Biochemist: The target is a DUF427 domain-containing protein from Paracoccaceae: MASDIRIRKVPGRWVVRSDGAVLAETADALELEEDTLAPIILFPREDVAMAFLDAEGREDRALGTTQHFALVDASTTTPAVAWSVETPHADAARLAGHIAFDMRKVTVERL

The starting minibinder is: SWEGYSPMTQSLLRQAYAIGAESEDTEEFHEAFKQVLKANDYDLEAFRAVALAILEVNRLLKEKRARQ

Folding the sequences together gives this model.
Amino acid sequence: MASDIRIRKVPGRWVVRSDGAVLAETADALELEEDTLAPIILFPREDVAMAFLDAEGREDRALGTTQHFALVDASTTTPAVAWSVETPHADAARLAGHIAFDMRKVTVERL
Amino acid sequence: SWEGYSPMTQSLLRQAYAIGAESEDTEEFHEAFKQVLKANDYDLEAFRAVALAILEVNRLLKEKRARQ
Repeated sequence: MASDIRIRKVPGRWVVRSDGAVLAETADALELEEDTLAPIILFPREDVAMAFLDAEGREDRALGTTQHFALVDASTTTPAVAWSVETPHADAARLAGHIAFDMRKVTVERL
Repeated sequence: SWEGYSPMTQSLLRQAYAIGAESEDTEEFHEAFKQVLKANDYDLEAFRAVALAILEVNRLLKEKRARQ
């Protein structure tokens, strides 16, 4: 049987915006689908303005050890804006080097 | 072309290209850009311009590594 996660490259150019700033832009986005969760769009780390993301905690999750990030912007620090699977398990290996964003806190959109 | 960007953004992009060409350590140029934010009192125009500059440096470094 196929795994209950699916990771694929998605077409198009994708951006992450907060307060009018573009925090990430890529043509090489991945989509993570899990059976019970909404799809998540992930950005290669090299396409993300990491200077605005402060590491704030790690936890073990089903996909692997996950690093959480806060967003430090012009006036505030917003916790739990982004995360990365630092040591993904074998079935999630493609997630290595990618950043996901919480779409309730920043805008993730295809151009 | 940078012609559609504000003068502040164009200046930051020129700085980003100069720093990105010389640095292999992303932490170092991130610190330089944070100083630009401080110098502009963290206003939204500076925030937007610095974010764009960081992404451009990241792209340049990515292209440089791909050629090696």

Structural biologist: Every structure and effect here is computed, not measured.

Biochemist: Binder R48, in helix 3, hydrogen-bonds to target D19's backbone and rests against G20 and A21. Would you expect R48I to loosen the hold?

Structural biologist: Yes, it is predicted to loosen. Isoleucine keeps the packing, but its side chain cannot hydrogen-bond, which probably explains the loss.

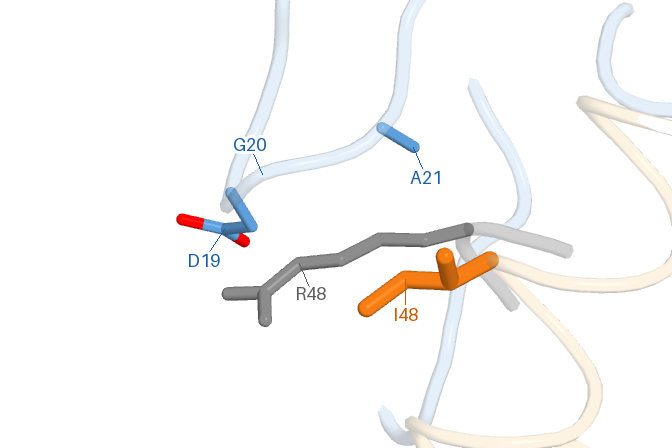
R48I beside target D19, G20 and A21, with the old side chain gray, the new orange and the target blue. Dashes in these pictures mark polar contacts in a single prediction; a bond that most other predictions lack is treated as absent in the text.

Biochemist: In the same helix, A51 touches target F52, while L55 contacts target V22, L23, A24, V48 and A49. How does A51G/L55V compare in affinity with our template, the best design so far?

Structural biologist: It falls far short in the prediction, with no reliable placement on the target. Both shorter residues may leave gaps and weaken the helix.

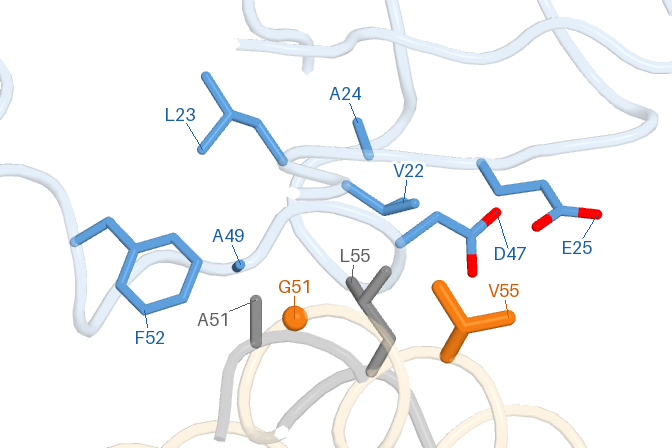
A51G/L55V near target V22, A24, A49 and F52.

Biochemist: Following A51G alone, which removes the methyl against target F52, how does binding compare?

Structural biologist: Predicted binding is worse. Glycine only grazes target V22 and F52, and binder K62 loses its salt bridge to target D28. The milder loss suggests L55V contributed to the previous result.

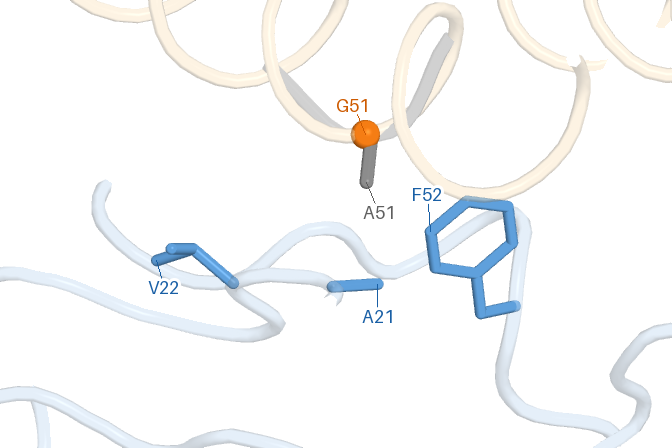
A51G near target A21, V22 and F52.

Biochemist: H30, in helix 2, lies against target M50 and A51; F47, in helix 3, against target A21, L23, F52 and D73. Is H30N/F47S beneficial, detrimental or neutral?

Structural biologist: Strongly beneficial, as modelled, and it becomes the template. N30 hydrogen-bonds to the backbone of target M50 and A51, while S47 makes no stable contact. Binder E27 now pairs with target R45, and binder K34 bonds to target L53's backbone. Less bulk may let helix 2 seat better, but neither mutation can be credited alone.

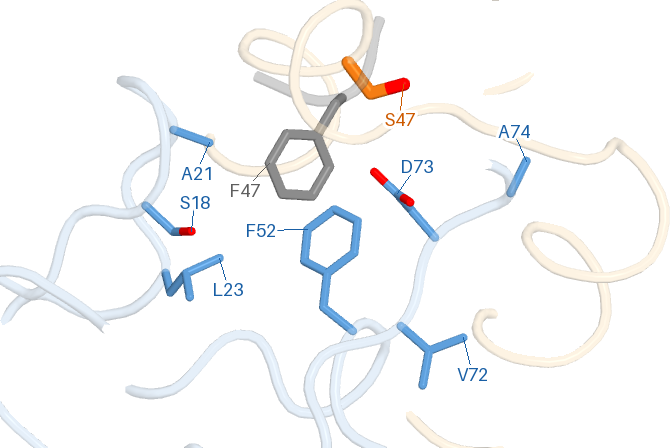
F47S near target A21, L23, F52 and D73.

Biochemist: I54 touches target A49 and F52, and L55 retains its hydrophobic patch. What's the verdict on I54L/L55S?

Structural biologist: Unfavourable, with much weaker predicted binding. L54 keeps the same partners, but S55 merely brushes target E46 and D47. The vacated patch is the likelier cause.

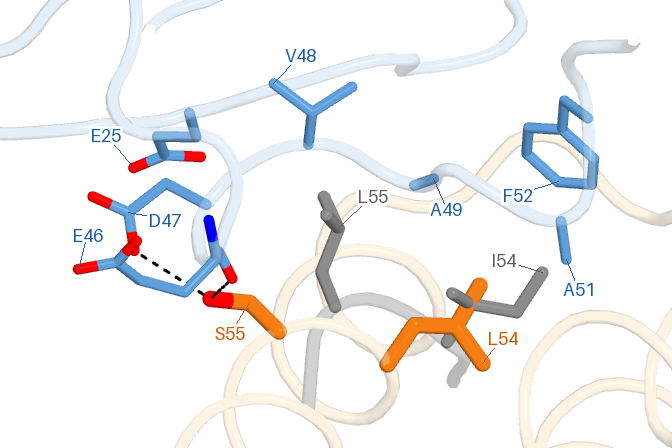
I54L/L55S near target E46, D47, A49 and F52.

Biochemist: Is binding gained or reduced with L55K alone, replacing the leucine against target V22 to A24, V48 and A49?

Structural biologist: Sharply reduced, computationally. Lysine forms a salt bridge with target E25 but abandons the patch, and backbone bonds from binder N30 and K34 disappear. An ion pair apparently cannot replace that nonpolar packing.

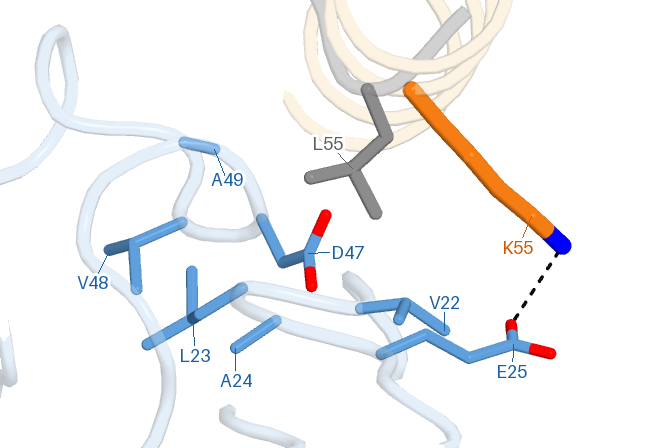
L55K near target V22, A24, E25 and V48.

Biochemist: K34 touches target A51 and bonds to L53's backbone. Would K34Q/L55E, which also replaces that leucine, loosen the hold?

Structural biologist: Yes, greatly, in the model. The binder sits differently, with Q34 against target A74 and E55 lacking a stable partner. A carboxylate probably suits the hydrophobic patch poorly, though K34Q may contribute.

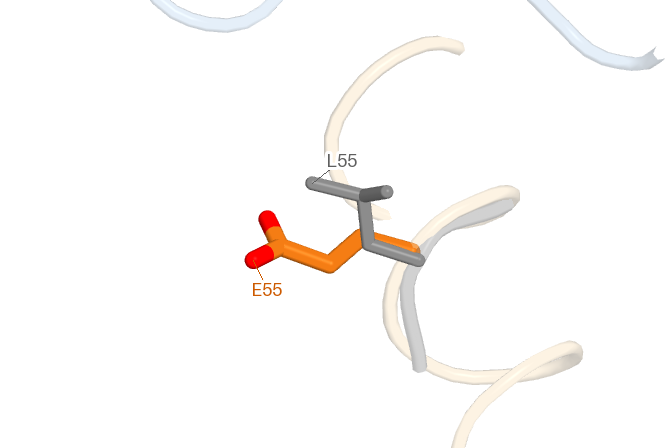
L55E, with the old binder overlaid on the new pose and no target residue near enough to draw.

Biochemist: Binder A51 still touches target F52. How does A51G compare in affinity on this template?

Structural biologist: It matches the template closely in predicted affinity. Glycine again only skims target V22 and F52; binder R48 loses its bond to target D19, while binder K34 gains a salt bridge to target D54. The methyl's value apparently depends on its surroundings.

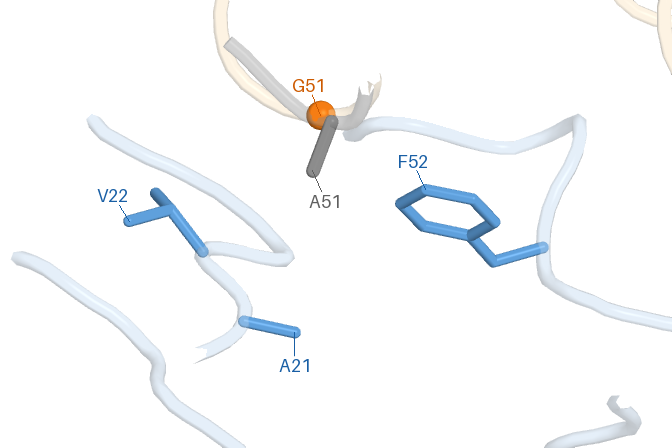
A51G beside target A21, V22 and F52.

Biochemist: E27 pairs with target R45, and S47 has no regular partner. Following E27A/S47F, how does binding compare?

Structural biologist: It is predicted to be far worse. The salt bridge goes, and although F47 regains target A21, F52 and D73, binder N30 loses its backbone bonds. The ring may prevent close seating, but I cannot separate that from the lost charge.

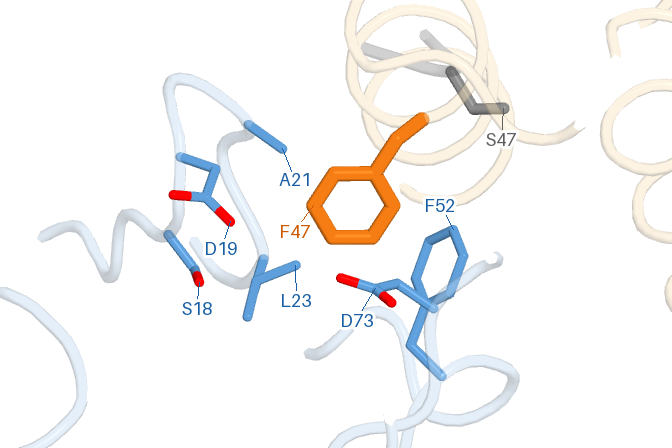
S47F near target A21, F52 and D73.

Biochemist: N30 bonds to the backbone of target M50 and A51, and binder F33 touches that same alanine. Which label fits N30I/F33W?

Structural biologist: Severely detrimental in the prediction, with no dependable pose. Isoleucine cannot make the amide's hydrogen bonds, and tryptophan may crowd the surface.

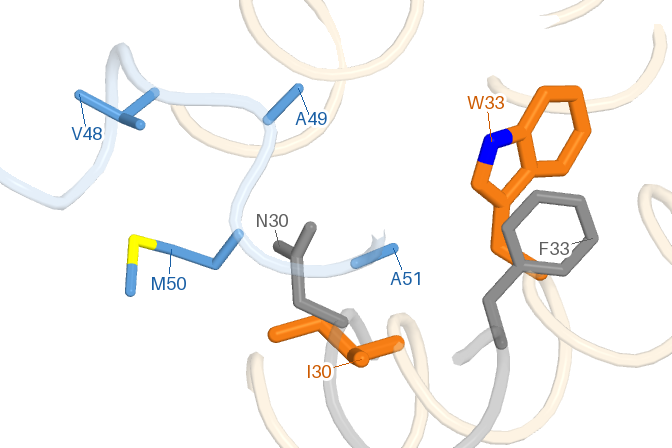
N30I/F33W near target V48, A49, M50 and A51.

Biochemist: L44 touches target D73 and bonds to it through the backbone. What's the verdict on N30Q/L44F, which also lengthens the amide facing target M50 and A51?

Structural biologist: Unfavourable: computed binding weakens. Q30 bonds to the backbone of target V48, M50 and A51, but binder E27 loses its salt bridge. F44 lies against target F52 instead of D73, and that lost anchor may matter.

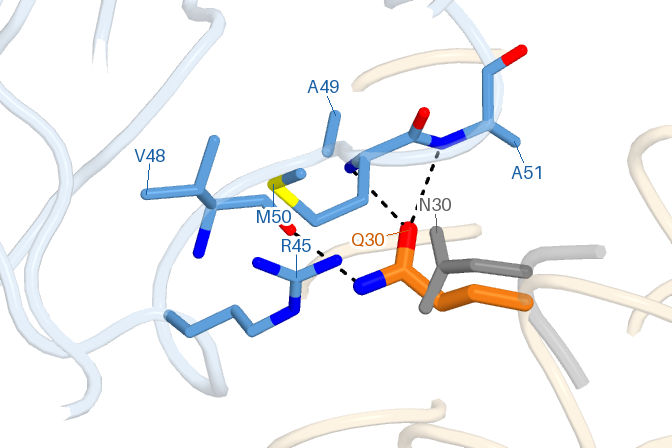
N30Q near target R45, V48, M50 and A51.

Biochemist: Is binding gained or reduced with N30L/A51W, replacing that backbone-bonding asparagine and the alanine against target F52?

Structural biologist: Heavily reduced, the model predicts, and no convincing complex emerges. Leucine offers no side-chain hydrogen bonds, and tryptophan probably cannot fit where alanine sat.

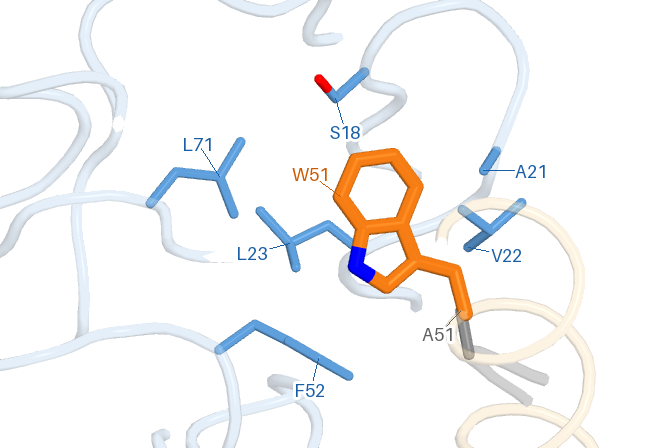
A51W near target A21, V22, L23 and F52.

Biochemist: Binder loop residue Y42 touches target F52 and D73 and bonds backbone to backbone with A74. Would N30Q/Y42W, again changing the amide at target M50 and A51, loosen the hold?

Structural biologist: No, the predicted hold is about unchanged. Q30 repeats its backbone bonds, E27 again loses its bridge, and W42 covers target F52, D73 and A74. Glutamine seems tolerable, which casts suspicion on L44F earlier, unless tryptophan compensates here.

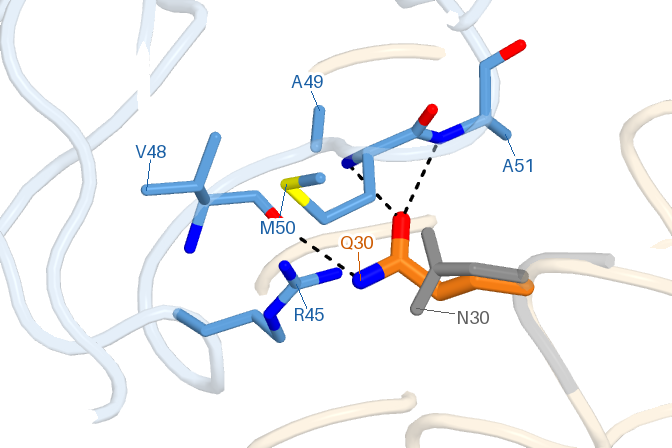
N30Q beside target R45, V48, M50 and A51.

Biochemist: T26, in helix 2, rests against target E46. How does T26R compare in affinity?

Structural biologist: It falls far below the template in the prediction, without a trustworthy pose. Arginine might seem to suit an acidic neighbour, but perhaps it is too bulky here.

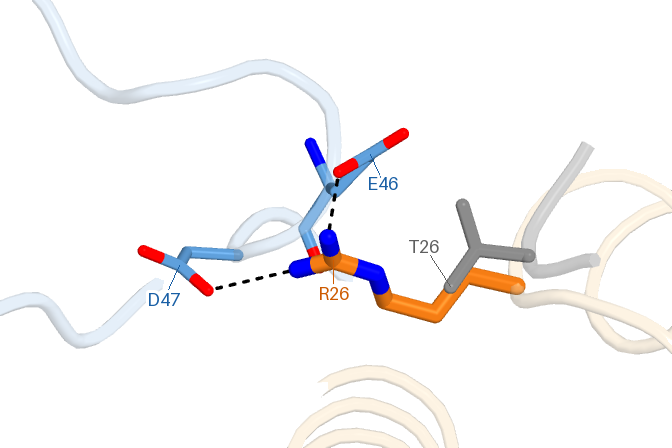
T26R near target E46 and D47.

Biochemist: L60, in helix 3, has no lasting target contact. Following L60A, how does binding compare?

Structural biologist: Predicted binding is better, so this mutant becomes the template. A60 stays off the target too, yet binder Y42 gains a hydrogen bond to target A74's backbone, and binder S47 one to target D73. The effect looks indirect; the contacts don't reveal how it arises.

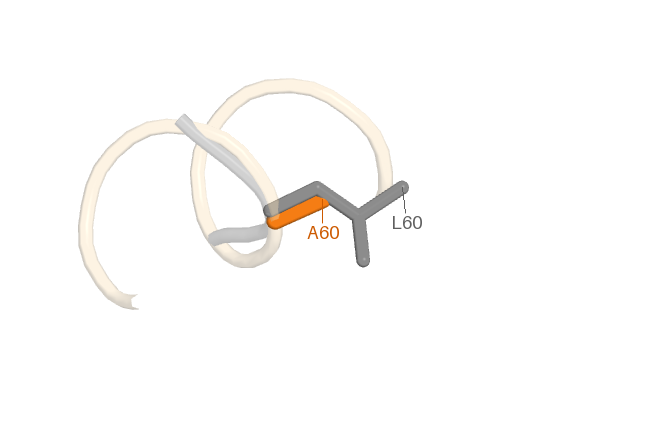
L60A, with no target residue near enough to draw.

Biochemist: R48 bonds to target D19's backbone, while K62 touches target E46 and pairs with D47. Is R48H/K62N beneficial, detrimental or neutral?

Structural biologist: Detrimental, as computed. H48 preserves arginine's contacts, and N62 hydrogen-bonds to target E46 and D47, but the salt bridge is gone. Binder D43 also approaches the like-charged target D73. Both mutations remove positive charge near acidic residues, a plausible cost.

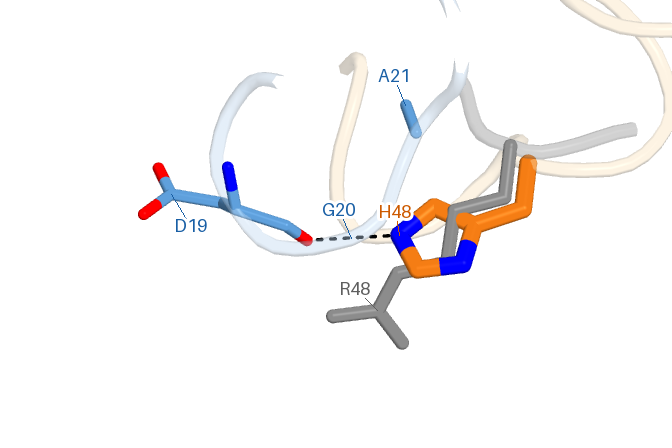
R48H near target D19, G20 and A21.

Biochemist: Binder loop residue D43 only brushes target A74. What's the verdict on D43A?

Structural biologist: Very unfavourable for predicted binding, with no reliable pose. So faint a contact doesn't explain it. Aspartate often caps the start of a helix, so it may steady helix 3.

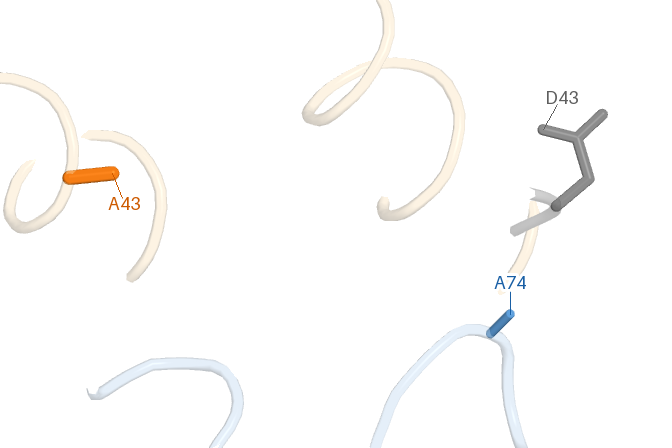
D43A overlaid on the earlier design's pose, near target A74.

Biochemist: Y42 lies against target F52, D73 and A74 and bonds to A74's backbone. Is binding gained or reduced with Y42V?

Structural biologist: Neither; predicted binding barely moves, and the template stays. V42 makes a backbone-to-backbone bond with target A74, while binder S47 trades target D73 for F52. The ring seems dispensable.

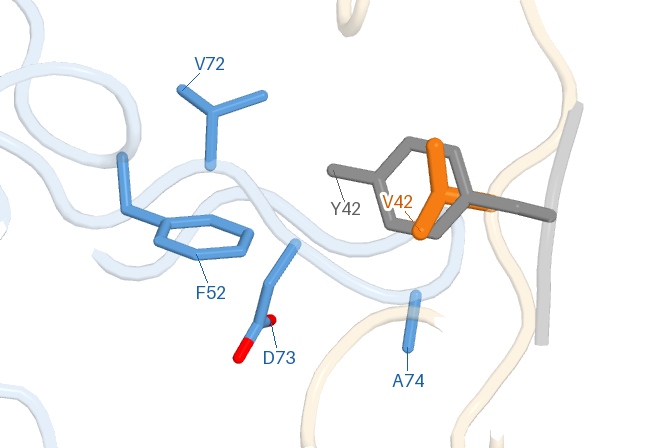
Y42V near target F52, V72, D73 and A74.

Biochemist: Which design is best overall?

Structural biologist: H30N/F47S/L60A, predicted to bind far better than the start: SWEGYSPMTQSLLRQAYAIGAESEDTEEFNEAFKQVLKANDYDLEASRAVALAILEVNRALKEKRARQ

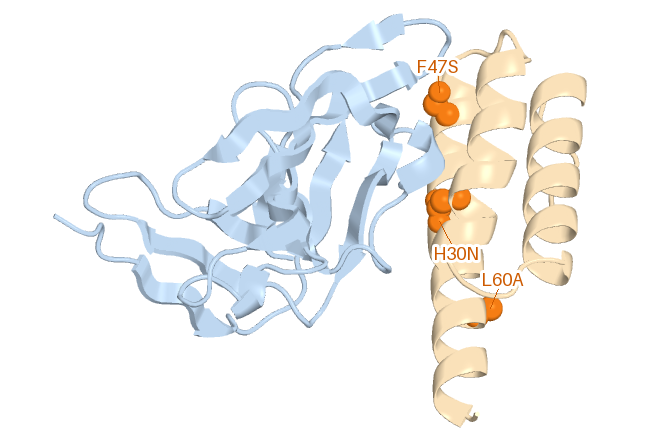
The final complex, target pale blue and binder pale orange, with side chains that differ from the start as orange spheres.

Biochemist: What does this target want from a binder?

Structural biologist: The predictions favour a hydrophobic centre bordered by hydrogen bonds to the target's backbone. Binder L55 covers target V22 to A24, V48 and A49, and every mutant replacing it fares much worse. Binder L37, V50, A51 and I54 surround target F52, with position 51 probably best kept small.

Around that centre, they favour an amide at binder position 30 for the backbone of target M50 and A51, together with serine at 47, and a hydrogen-bond donor at 48 for target D19. Binder K34 reaches target L53's backbone, while K38 and K62 pair with target D54 and D47. Position 42 tolerates tyrosine, valine and, alongside N30Q, tryptophan. Off the interface, alanine is preferred to leucine at 60.

The predictions argue against polar or charged residues at 55, arginine at 26 and alanine at 43. Nonpolar residues at 30 and large rings at 47 or 51 also look unpromising, though those changes appear only in double mutants.